A loop glutamate, flanked by an arginine, a lysine and a glutamate from the starting binder, marks this site on a bacterial Gfo/Idh/MocA family oxidoreductase. The binder is an antibody Fv. All structures and binding outcomes here are computed predictions, not measurements.

Target sequence: MKNVINWGIIGCGEVCEVKSGPAFQLAEGSQLHAVMRRNSEKAKDFAKRHQVSTYYSDAEKLITDPEIDAVYIATPPSTHAYYAIEAIKAGKPVYVEKPMAMNYEECQTMISASEKYEIPIFVAYYRRFFPYF

Starting design: VH: DVQLQESGPSLVKPSQTLSLTCSVTGDLDLARNLSWIRKFPGNRLEYMGYVNYKGGALYNPSLKSRISITRDTSKNQYYLDLNSVTTEDTATYYCANMNGRYWGQGTLVTVSA VL: DIVLTQSPATLSVTPGNSVSLSCRASQSVGNMLHWYQQKSHESPRLLIKFATKLESGIPSRFSGSGSGTDFTLSINSVETEDFGMYFCQQVLRQPHTFGGGTKLEIK

Predicted complex (target, then binder):
Amino acid sequence: MKNVINWGIIGCGEVCEVKSGPAFQLAEGSQLHAVMRRNSEKAKDFAKRHQVSTYYSDAEKLITDPEIDAVYIATPPSTHAYYAIEAIKAGKPVYVEKPMAMNYEECQTMISASEKYEIPIFVAYYRRFFPYF
Amino acid sequence: DVQLQESGPSLVKPSQTLSLTCSVTGDLDLARNLSWIRKFPGNRLEYMGYVNYKGGALYNPSLKSRISITRDTSKNQYYLDLNSVTTEDTATYYCANMNGRYWGQGTLVTVSA
Amino acid sequence: DIVLTQSPATLSVTPGNSVSLSCRASQSVGNMLHWYQQKSHESPRLLIKFATKLESGIPSRFSGSGSGTDFTLSINSVETEDFGMYFCQQVLRQPHTFGGGTKLEIK
């Protein structure tokens, strides 16, 4: 029986390599279960170097992985609304790196999805990630 | 709004498989991810597991070897199968959407010889 | 599994008085906790979501407080329609376990 929160990260650029990724591994009560990058080889390499058990090149597979409790979105802002709404529809709390979205309309759409499905969405600063637990 | 309704047998013999259906009408998006919960005599609730909109499921470890939760999107139905039942599986069975706002009316299943 | 312990198991109250029900988690669940009411022969009814947020359509005499491991459901001026079972549920980690319940009954 797992006693830690299983996180999945969508996107894993420089911030993920240096800050967000290591922070998940060090936070009490959490672990990084899966990572996704469109480039399968980079996802595989990240998972091996950081001892992450699962990697994906398809975000939908990460989002619908039943073992994942929460999703962290670390992609470019132009994709935040899409990934956040898909994670919300999968019933998973979502943490999105700032900025939340590209514009006000996208932010409204994300908030509306959060309200409709009653799944929380947070705009994350890497340092605030730890107080969650 | 979405409506959920459980259906299936009210009496099942020990060692058989308990099979229930949850039928969904209304706003189907509100029931994309569906949980099964049961209430025992004595008012204890047990979360049995859920299935997501892609068919991926996760089960309570206490039931893992006996339980299957599936869906049929063409019929807007979700299914619970619980194998090898005993009298300890006598309970009222509910389907509910994952956020807990919408519940079926519940169906009492008695396991008895 | 995250274990939720509700206390008291039974609470007898005269209508008009106020009560508080406790739910304690075996590990922190942040604010990821819901409260339900279940009356005889009815399905559970969501009252409070995410520890403190009143669900639409629920009377304002219900309120929730707490975070982490200690949570409280408060009912200000209990009405006769409020008698029944009350359950907490953590929704942070699968399986989304329930507490053992508190029975609210007329004194």
């Amino acid at each position: 029986m797992k006693n830690v929160i299983n996180w999945g990260i969508i996107g894993c650029g420089e911030v993920c390599e240096v800050k967000s990724g290591p922070a998940f591994q060090l936070a009490e009560g959490s672990q990084l279960h899966a990572v996704m990058r469109r480039n399968s080889e980079k996802a595989k390499d990240f998972a091996k170097r950081h001892q992450v058990s699962t990697y994906y090149s398809d975000a939908e597979k990460l989002i619908t992985d039943p073992e994942i409790d929460a999703v962290y979105i670390a992609t470019p802002p132009s994709t935040h609304a899409y990934y956040a709404i898909e994670a919300i529809k999968a019933g998973k709390p979502v943490y999105v790196e700032k900025p939340m979205a590209m514009n006000y309309e996208e932010c409204q759409t994300m908030i509306s999805a959060s309200e409709k499905y009653e799944i929380p969405i947070f705009v994350a600063y890497y340092r605030r990630f730890f107080p969650y637990f | 709004d979405v409506q959920l309704q459980e259906s299936g047998p009210s009496l099942v013999k020990p060692s058989q498989t308990l099979s229930l259906t949850c039928s969904v009408t209304g706003d189907l998006d509100l029931a994309r991810n569906l949980s099964w919960i049961r209430k025992f005599p004595g008012n204890r609730l047990e979360y049995m597991g859920y299935v997501n909109y892609k068919g991926g499921a996760l089960y309570n470890p206490s039931l893992k070897s006996r339980i299957s939760i599936t869906r049929d999107t063409s019929k807007n139905q979700y299914y619970l199968d619980l194998n090898s039942v005993t009298t300890e599986d006598t309970a009222t069975y509910y389907c509910a959407n994952m956020n807990g706002r919408y519940w079926g009316q519940g169906t009492l299943v008695t396991v008895s010889a | 599994d995250i274990v939720l312990t509700q206390s008291p198991a039974t609470l007898s109250v005269t209508p008009g008085n106020s009560v508080s029900l406790s739910c304690r988690a075996s590990q922190s669940v942040g604010n990821m906790l819901h409260w339900y009411q279940q009356k005889s022969h009815e399905s559970p009814r969501l009252l409070i979501k995410f520890a403190t947020k009143l669900e639409s359509g629920i009377p304002s005499r219900f309120s929730g407080s707490g975070s982490g491991t200690d949570f409280t459901l408060s009912i200000n001026s209990v009405e006769t329609e409020d008698f029944g079972m009350y359950f907490c549920q953590q929704v942070l980690r699968q399986p989304h376990t329930f507490g053992g319940g508190t029975k609210l009954e007329i004194k």

Numbering runs sequentially along each chain and follows no antibody scheme. Binder residues are marked VH or VL. The loop glutamate is target E118, which meets both chains. Elsewhere, VH covers target T64, P66, K89, A90 and K116, while VL reaches target N3, I5 and D69. Each candidate is made from, and compared with, the best design so far, called the incumbent.

## Candidate 1: VL Q94M

VL Q94, in CDR-L3, hydrogen bonds through its backbone to target D69. Where Q94M is made, predicted affinity drops steeply, and the starting design stays. The variant has no reliable modelled pose. Methionine offers the same backbone, so the original contact does not explain the loss.

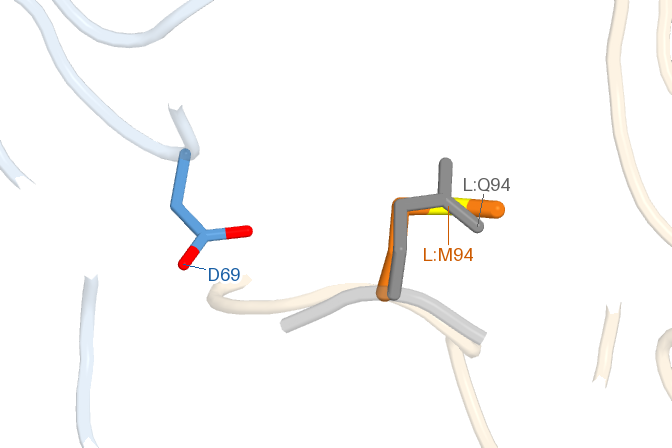
VL Q94M beside target D69, with the old side chain gray, the new one orange and target residues blue. Only one of the repeated predictions is pictured each time, with dashes for its possible hydrogen bonds; the description keeps to bonds found in a majority of the models.

## Candidate 2: VH D29E/VL Q94M

VH D29, in CDR-H1, forms a salt bridge with target K116 and rests against target Y117. D29E lengthens it by one carbon, while VL Q94M returns beside target D69. This variant is expected to associate far less readily than the incumbent and is dropped. Its placement is uncertain. Because VL Q94M does similar damage alone, little can be learned about the longer acid.

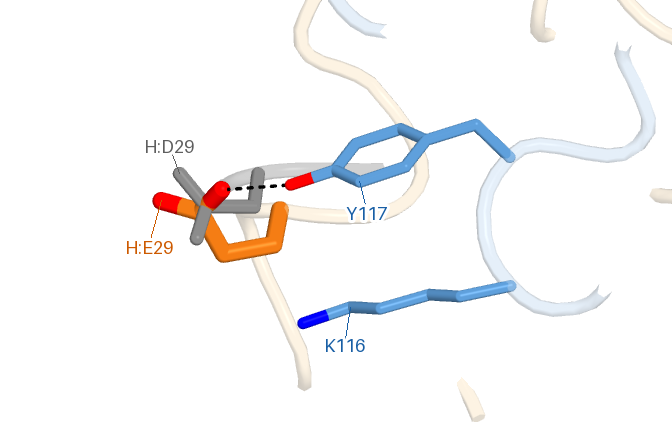
VH D29E with target K116 and Y117.

## Candidate 3: VH R32L/VL Q94M

VH R32, in CDR-H1, lies against target K89, bringing two positive charges together. R32L removes one, and VL Q94M again changes the partner of target D69. With both in place, predicted binding is much weaker than for the incumbent, which stays. No dependable pose emerges, and any relief of repulsion may be masked by the VL substitution.

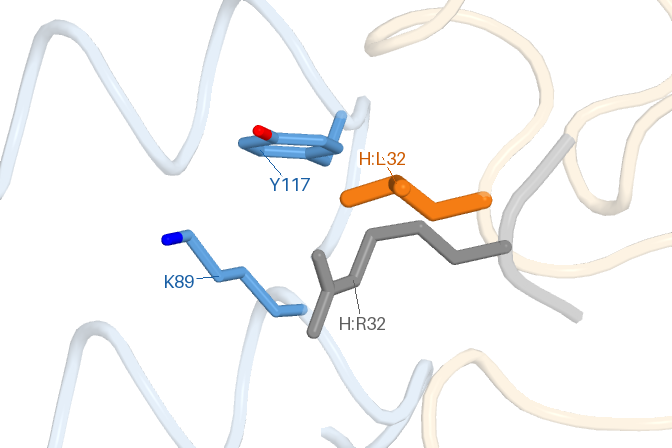
VH R32L with target K89 and Y117.

## Candidate 4: VL L92V

VL L92, in CDR-L3, touches target I5 and Y132. Once L92V is introduced, the modelled interaction strengthens, and this becomes the incumbent. Valine keeps target I5 and trades target Y132 for F133, while VL R93 loses its own contact with I5. A shorter, beta-branched side chain may fit this hydrophobic patch more comfortably.

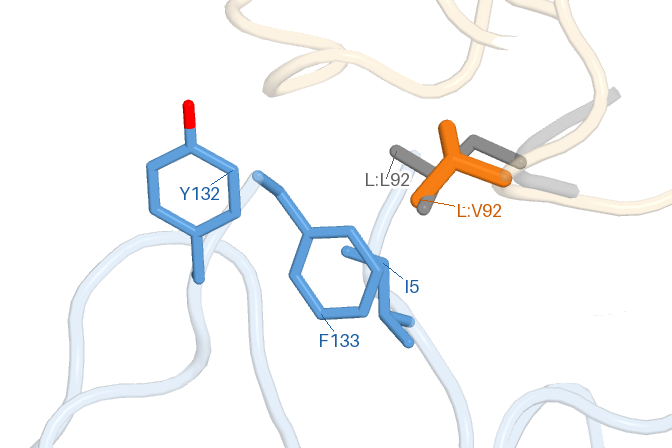
VL L92V with target I5, Y132 and F133.

## Candidate 5: VL Q94M

VL Q94, still bonded through its backbone to target D69, becomes methionine in the design carrying VL V92. The predicted interface is far poorer than the incumbent's, and the substitution is discarded. Again the binder cannot be placed with confidence. Glutamine's polar side chain may support the loop's shape, though the contacts do not show this.

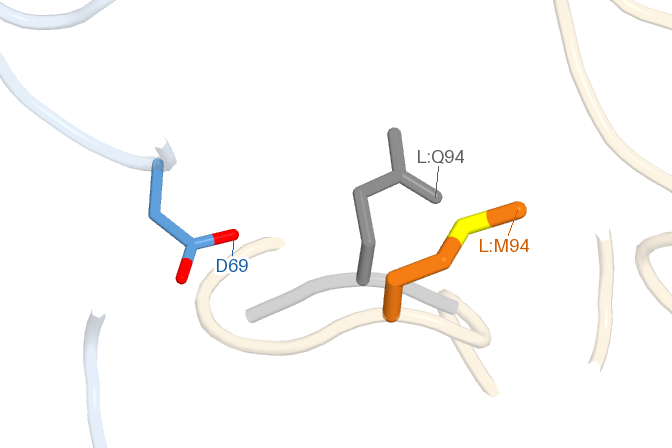
VL Q94M near target D69, with the variant laid onto the earlier design's pose.

## Candidate 6: VH L58D

VH L58, in CDR-H2, leans on target P66. Where L58D is made, computed affinity falls, so leucine stays. Aspartate still reaches the proline, but a carboxylate is probably a poor partner for that nonpolar ring, especially with acidic target E67 next door.

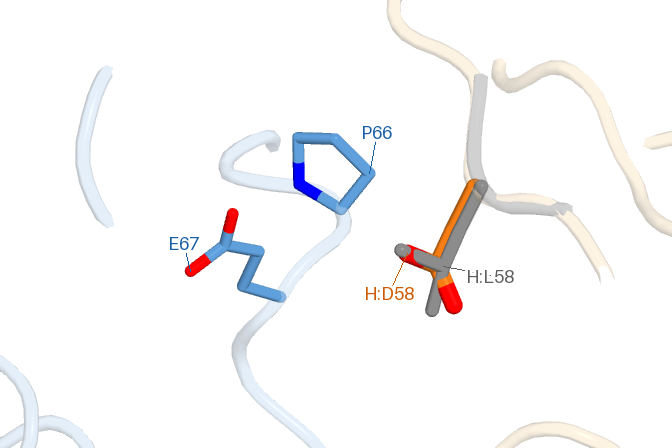
VH L58D with target P66 and E67.

## Candidate 7: VH N52D/VL R93G

VH N52, in CDR-H2, hydrogen bonds to the backbone of target T64, and VL R93, in CDR-L3, to that of target V4. The N52D/R93G variant is predicted to associate far less readily than the incumbent and is set aside. The binder adopts a different pose, in which VH D52 only grazes target F133 and VL G93 has no consistent partner. Losing two backbone anchors could explain the shift, but the substitutions cannot be judged separately.

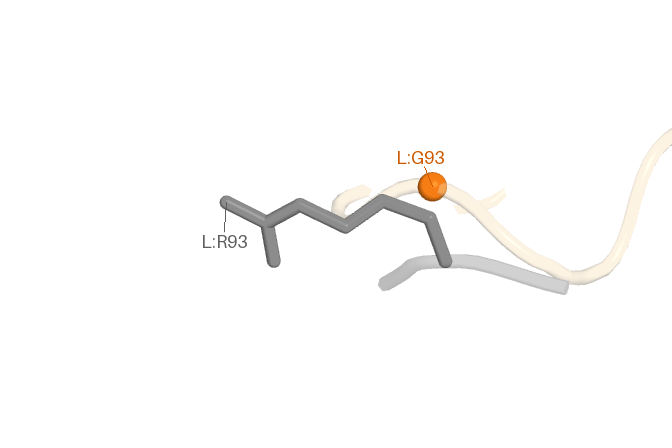
VL R93G, with the old binder laid onto the new pose and no target residue near enough to draw.

## Candidate 8: VL R93T

VL R93 has only its hydrogen bond to the backbone of target V4. With R93T in place, modelled binding is stronger than for the incumbent, and the substitution is carried forward with VL L92V. Threonine gives up that bond and settles against target I5 and D69. Its methyl and hydroxyl groups plausibly suit a spot between a hydrophobic residue and an acid.

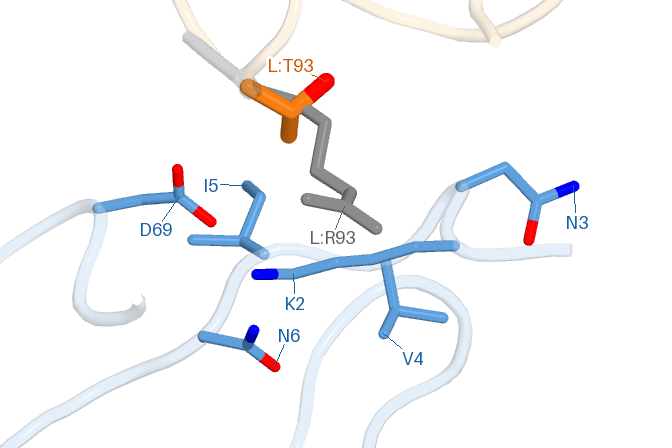
VL R93T with target K2, N3, V4, I5, N6 and D69.

## Candidate 9: VH N52G

VH N52 hydrogen bonds to the backbone of target T64. Once N52G removes its side chain, the predicted interaction weakens, so asparagine is retained. Glycine makes no lasting contact with the target. The missing bond is the likely cost, perhaps along with a more flexible CDR-H2.

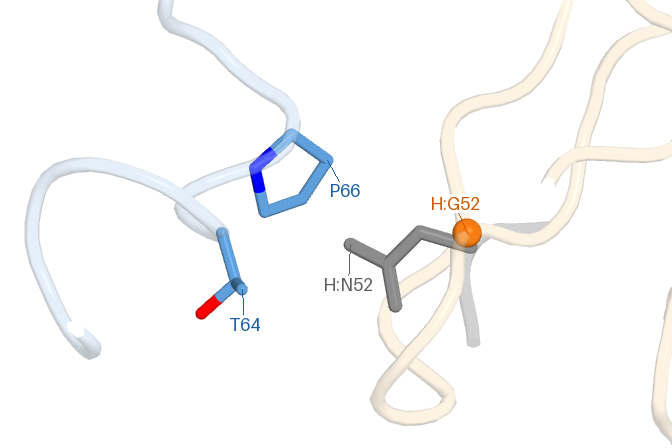
VH N52G with target T64 and P66.

## Candidate 10: VH R32L

VH R32, which rests against target K89, now becomes leucine on its own. The interface is expected to be about as good as the incumbent's, and arginine stays. Leucine touches target K89 and Y117, while VH D29 loses its packing against Y117 and VH L58 picks up target E67. These gains and losses may cancel, and the positive charge appears dispensable.

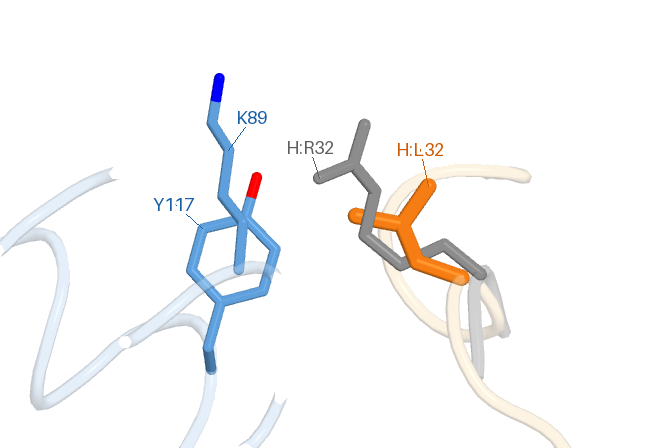
VH R32L beside target K89 and Y117.

## Candidate 11: VL T93K

VL T93 sits against target I5 and D69. Where T93K is made, predicted affinity is roughly preserved, and threonine remains. Lysine keeps both contacts, forms a salt bridge with target D69, and both touches target V4 and hydrogen bonds to its backbone. VL I2 also meets target N3. The cost of desolvating and ordering a long, charged side chain may offset these additions.

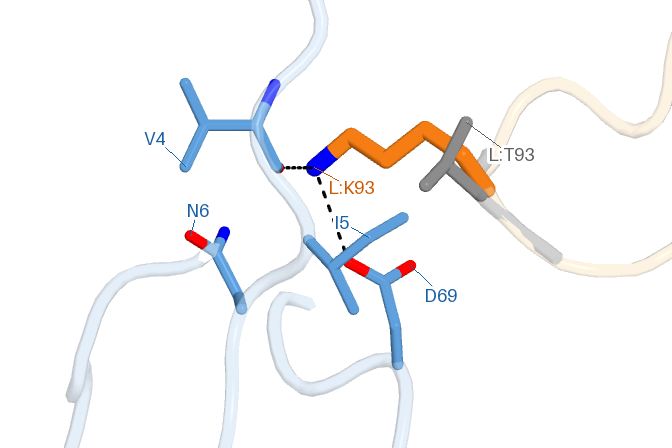
VL T93K with target V4, I5, N6 and D69.

## Candidate 12: VL T93W

The same VL T93, between target I5 and D69, becomes tryptophan. This variant is computed to associate far less readily than the incumbent and is not kept. It has no trustworthy pose. Since flexible lysine is tolerated, the broad, rigid ring is a likelier obstacle than length alone.

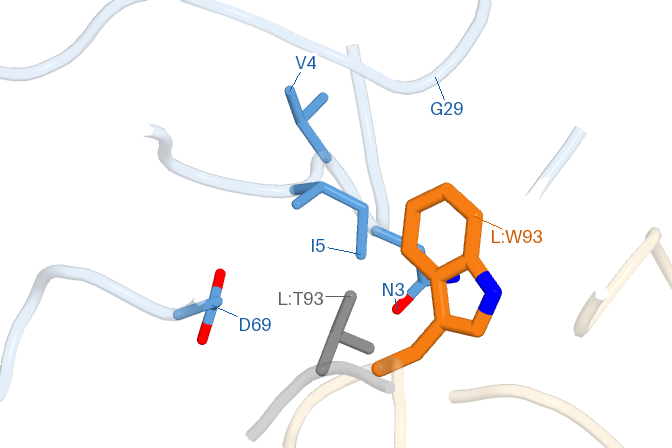
VL T93W with target N3, V4, I5, G29 and D69.

## Candidate 13: VH N52H/Y53D

In CDR-H2, VH N52 bonds to the backbone of target T64, and VH Y53 lies across target T64 and A90. With N52H/Y53D in place, predicted binding is much weaker than for the incumbent, which stands. Histidine touches target T64 and A90 without the hydrogen bond, and aspartate finds no stable partner.

Nearby, VH K54 loses target T64 and VH R32 brings its charge close to target K89, although VH N33 gains a bond to the backbone of target A90 and VH L58 reaches target E67. Losing both the asparagine's bond and the aromatic packing probably outweighs those gains, in unknown shares.

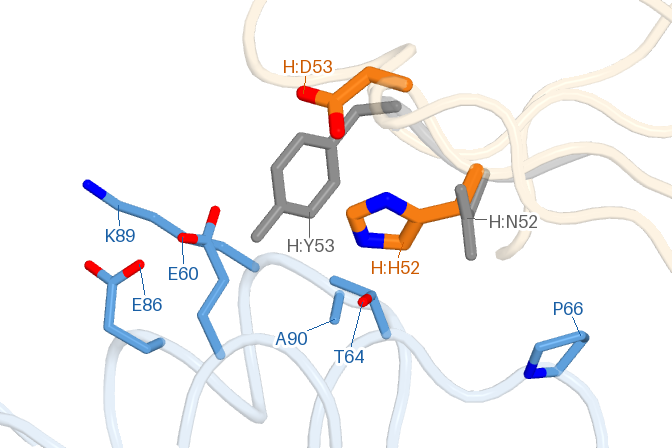
VH N52H/Y53D with target E60, T64, P66, E86, K89 and A90.

## Candidate 14: VH Y50N/VL E55D

VH Y50, in CDR-H2, presses on target P66 and hydrogen bonds to its backbone. VL E55, in CDR-L2, sits near the like charge of target E118. Once Y50N/E55D is introduced, the modelled interaction weakens sharply, and neither is adopted. No pose is well defined. Removing the tyrosine ring is chemically more drastic than shortening an acid, but the pair does not isolate either effect.

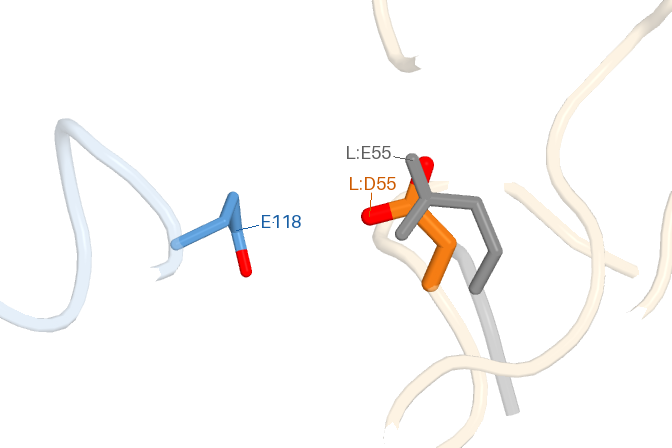
VL E55D with target E118.

## Candidate 15: VH N99P/VL V92I

VH N99, in CDR-H3, hydrogen bonds to the backbone of target Y117 and touches target E118, while VL V92 contacts target I5. The predicted interface for N99P/V92I is better than the incumbent's, and both are carried forward. Proline keeps target E118 but loses the hydrogen bond, isoleucine keeps target I5, and VL I2 gains target N3. Proline may stiffen its loop, and isoleucine may add hydrophobic surface while preserving valine's beta branch. Neither can be credited alone.

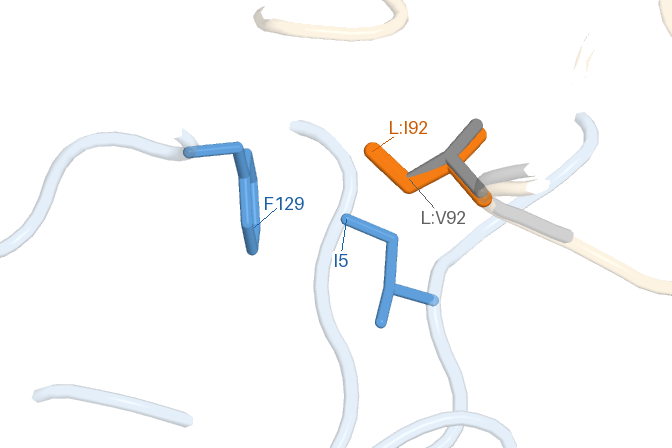
VL V92I with target I5 and F129.

## Candidate 16: VH P99K/VL Q27A

VH P99 rests on target E118. VL Q27, in CDR-L1, touches target N3 and hydrogen bonds to its backbone. Where P99K/Q27A is made, expected affinity falls a long way, and the incumbent stays. Lysine contacts target Y117 and E118 without forming a salt bridge, and alanine has no persistent contact. A looser CDR-H3, the lost hold on target N3, or both could be responsible.

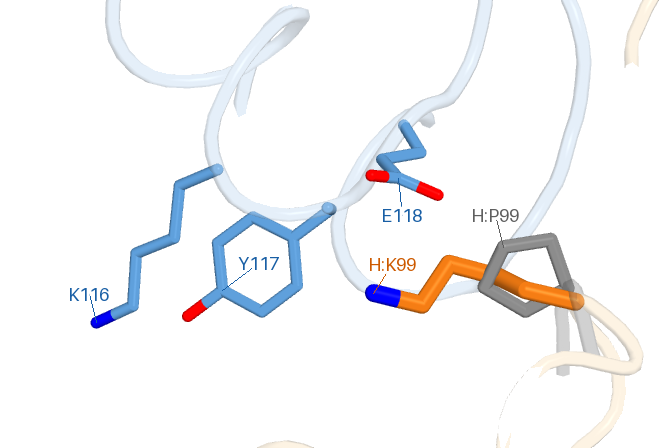
VH P99K with target K116, Y117 and E118.

## The best design

Candidate 15 is the overall best. It differs from the start by VH N99P and VL L92I/R93T, is predicted to bind far better, and has a confidently modelled interface.

Final design: VH: DVQLQESGPSLVKPSQTLSLTCSVTGDLDLARNLSWIRKFPGNRLEYMGYVNYKGGALYNPSLKSRISITRDTSKNQYYLDLNSVTTEDTATYYCANMPGRYWGQGTLVTVSA VL: DIVLTQSPATLSVTPGNSVSLSCRASQSVGNMLHWYQQKSHESPRLLIKFATKLESGIPSRFSGSGSGTDFTLSINSVETEDFGMYFCQQVITQPHTFGGGTKLEIK

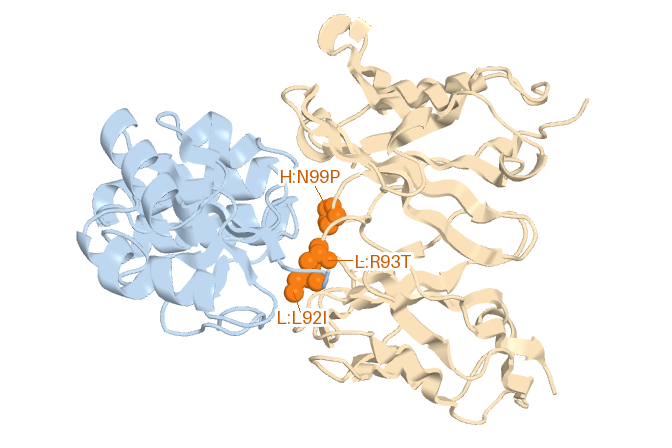
The whole final complex, with the target pale blue, the binder pale orange and the side chains that differ from the start as orange spheres.

## What this target wants

Around target I5, the predictions favor a beta-branched hydrophobic residue at VL 92 and a VL 93 side chain that touches both I5 and target D69. Threonine and lysine serve about equally there, while tryptophan is strongly disfavored. They also favor glutamine over methionine at VL 94, for reasons the contacts leave open.

Around target T64 and P66, the predictions favor a hydrogen-bonding asparagine at VH 52 over glycine, and a nonpolar leucine at VH 58 over aspartate. The aromatic VH Y50 and Y53 look worth keeping, as do VL Q27 against target N3 and VH P99 against target E118, though all were changed only in pairs.

Salt bridges join VH D29 to target K116, VH K54 to target E60 and VL K49 to target E118, but none is tested alone. VH 32 accepts arginine or leucine. Overall, the predictions favor well-fitted packing and an intact CDR-H2, and show no clear reward for an extra salt bridge at target D69.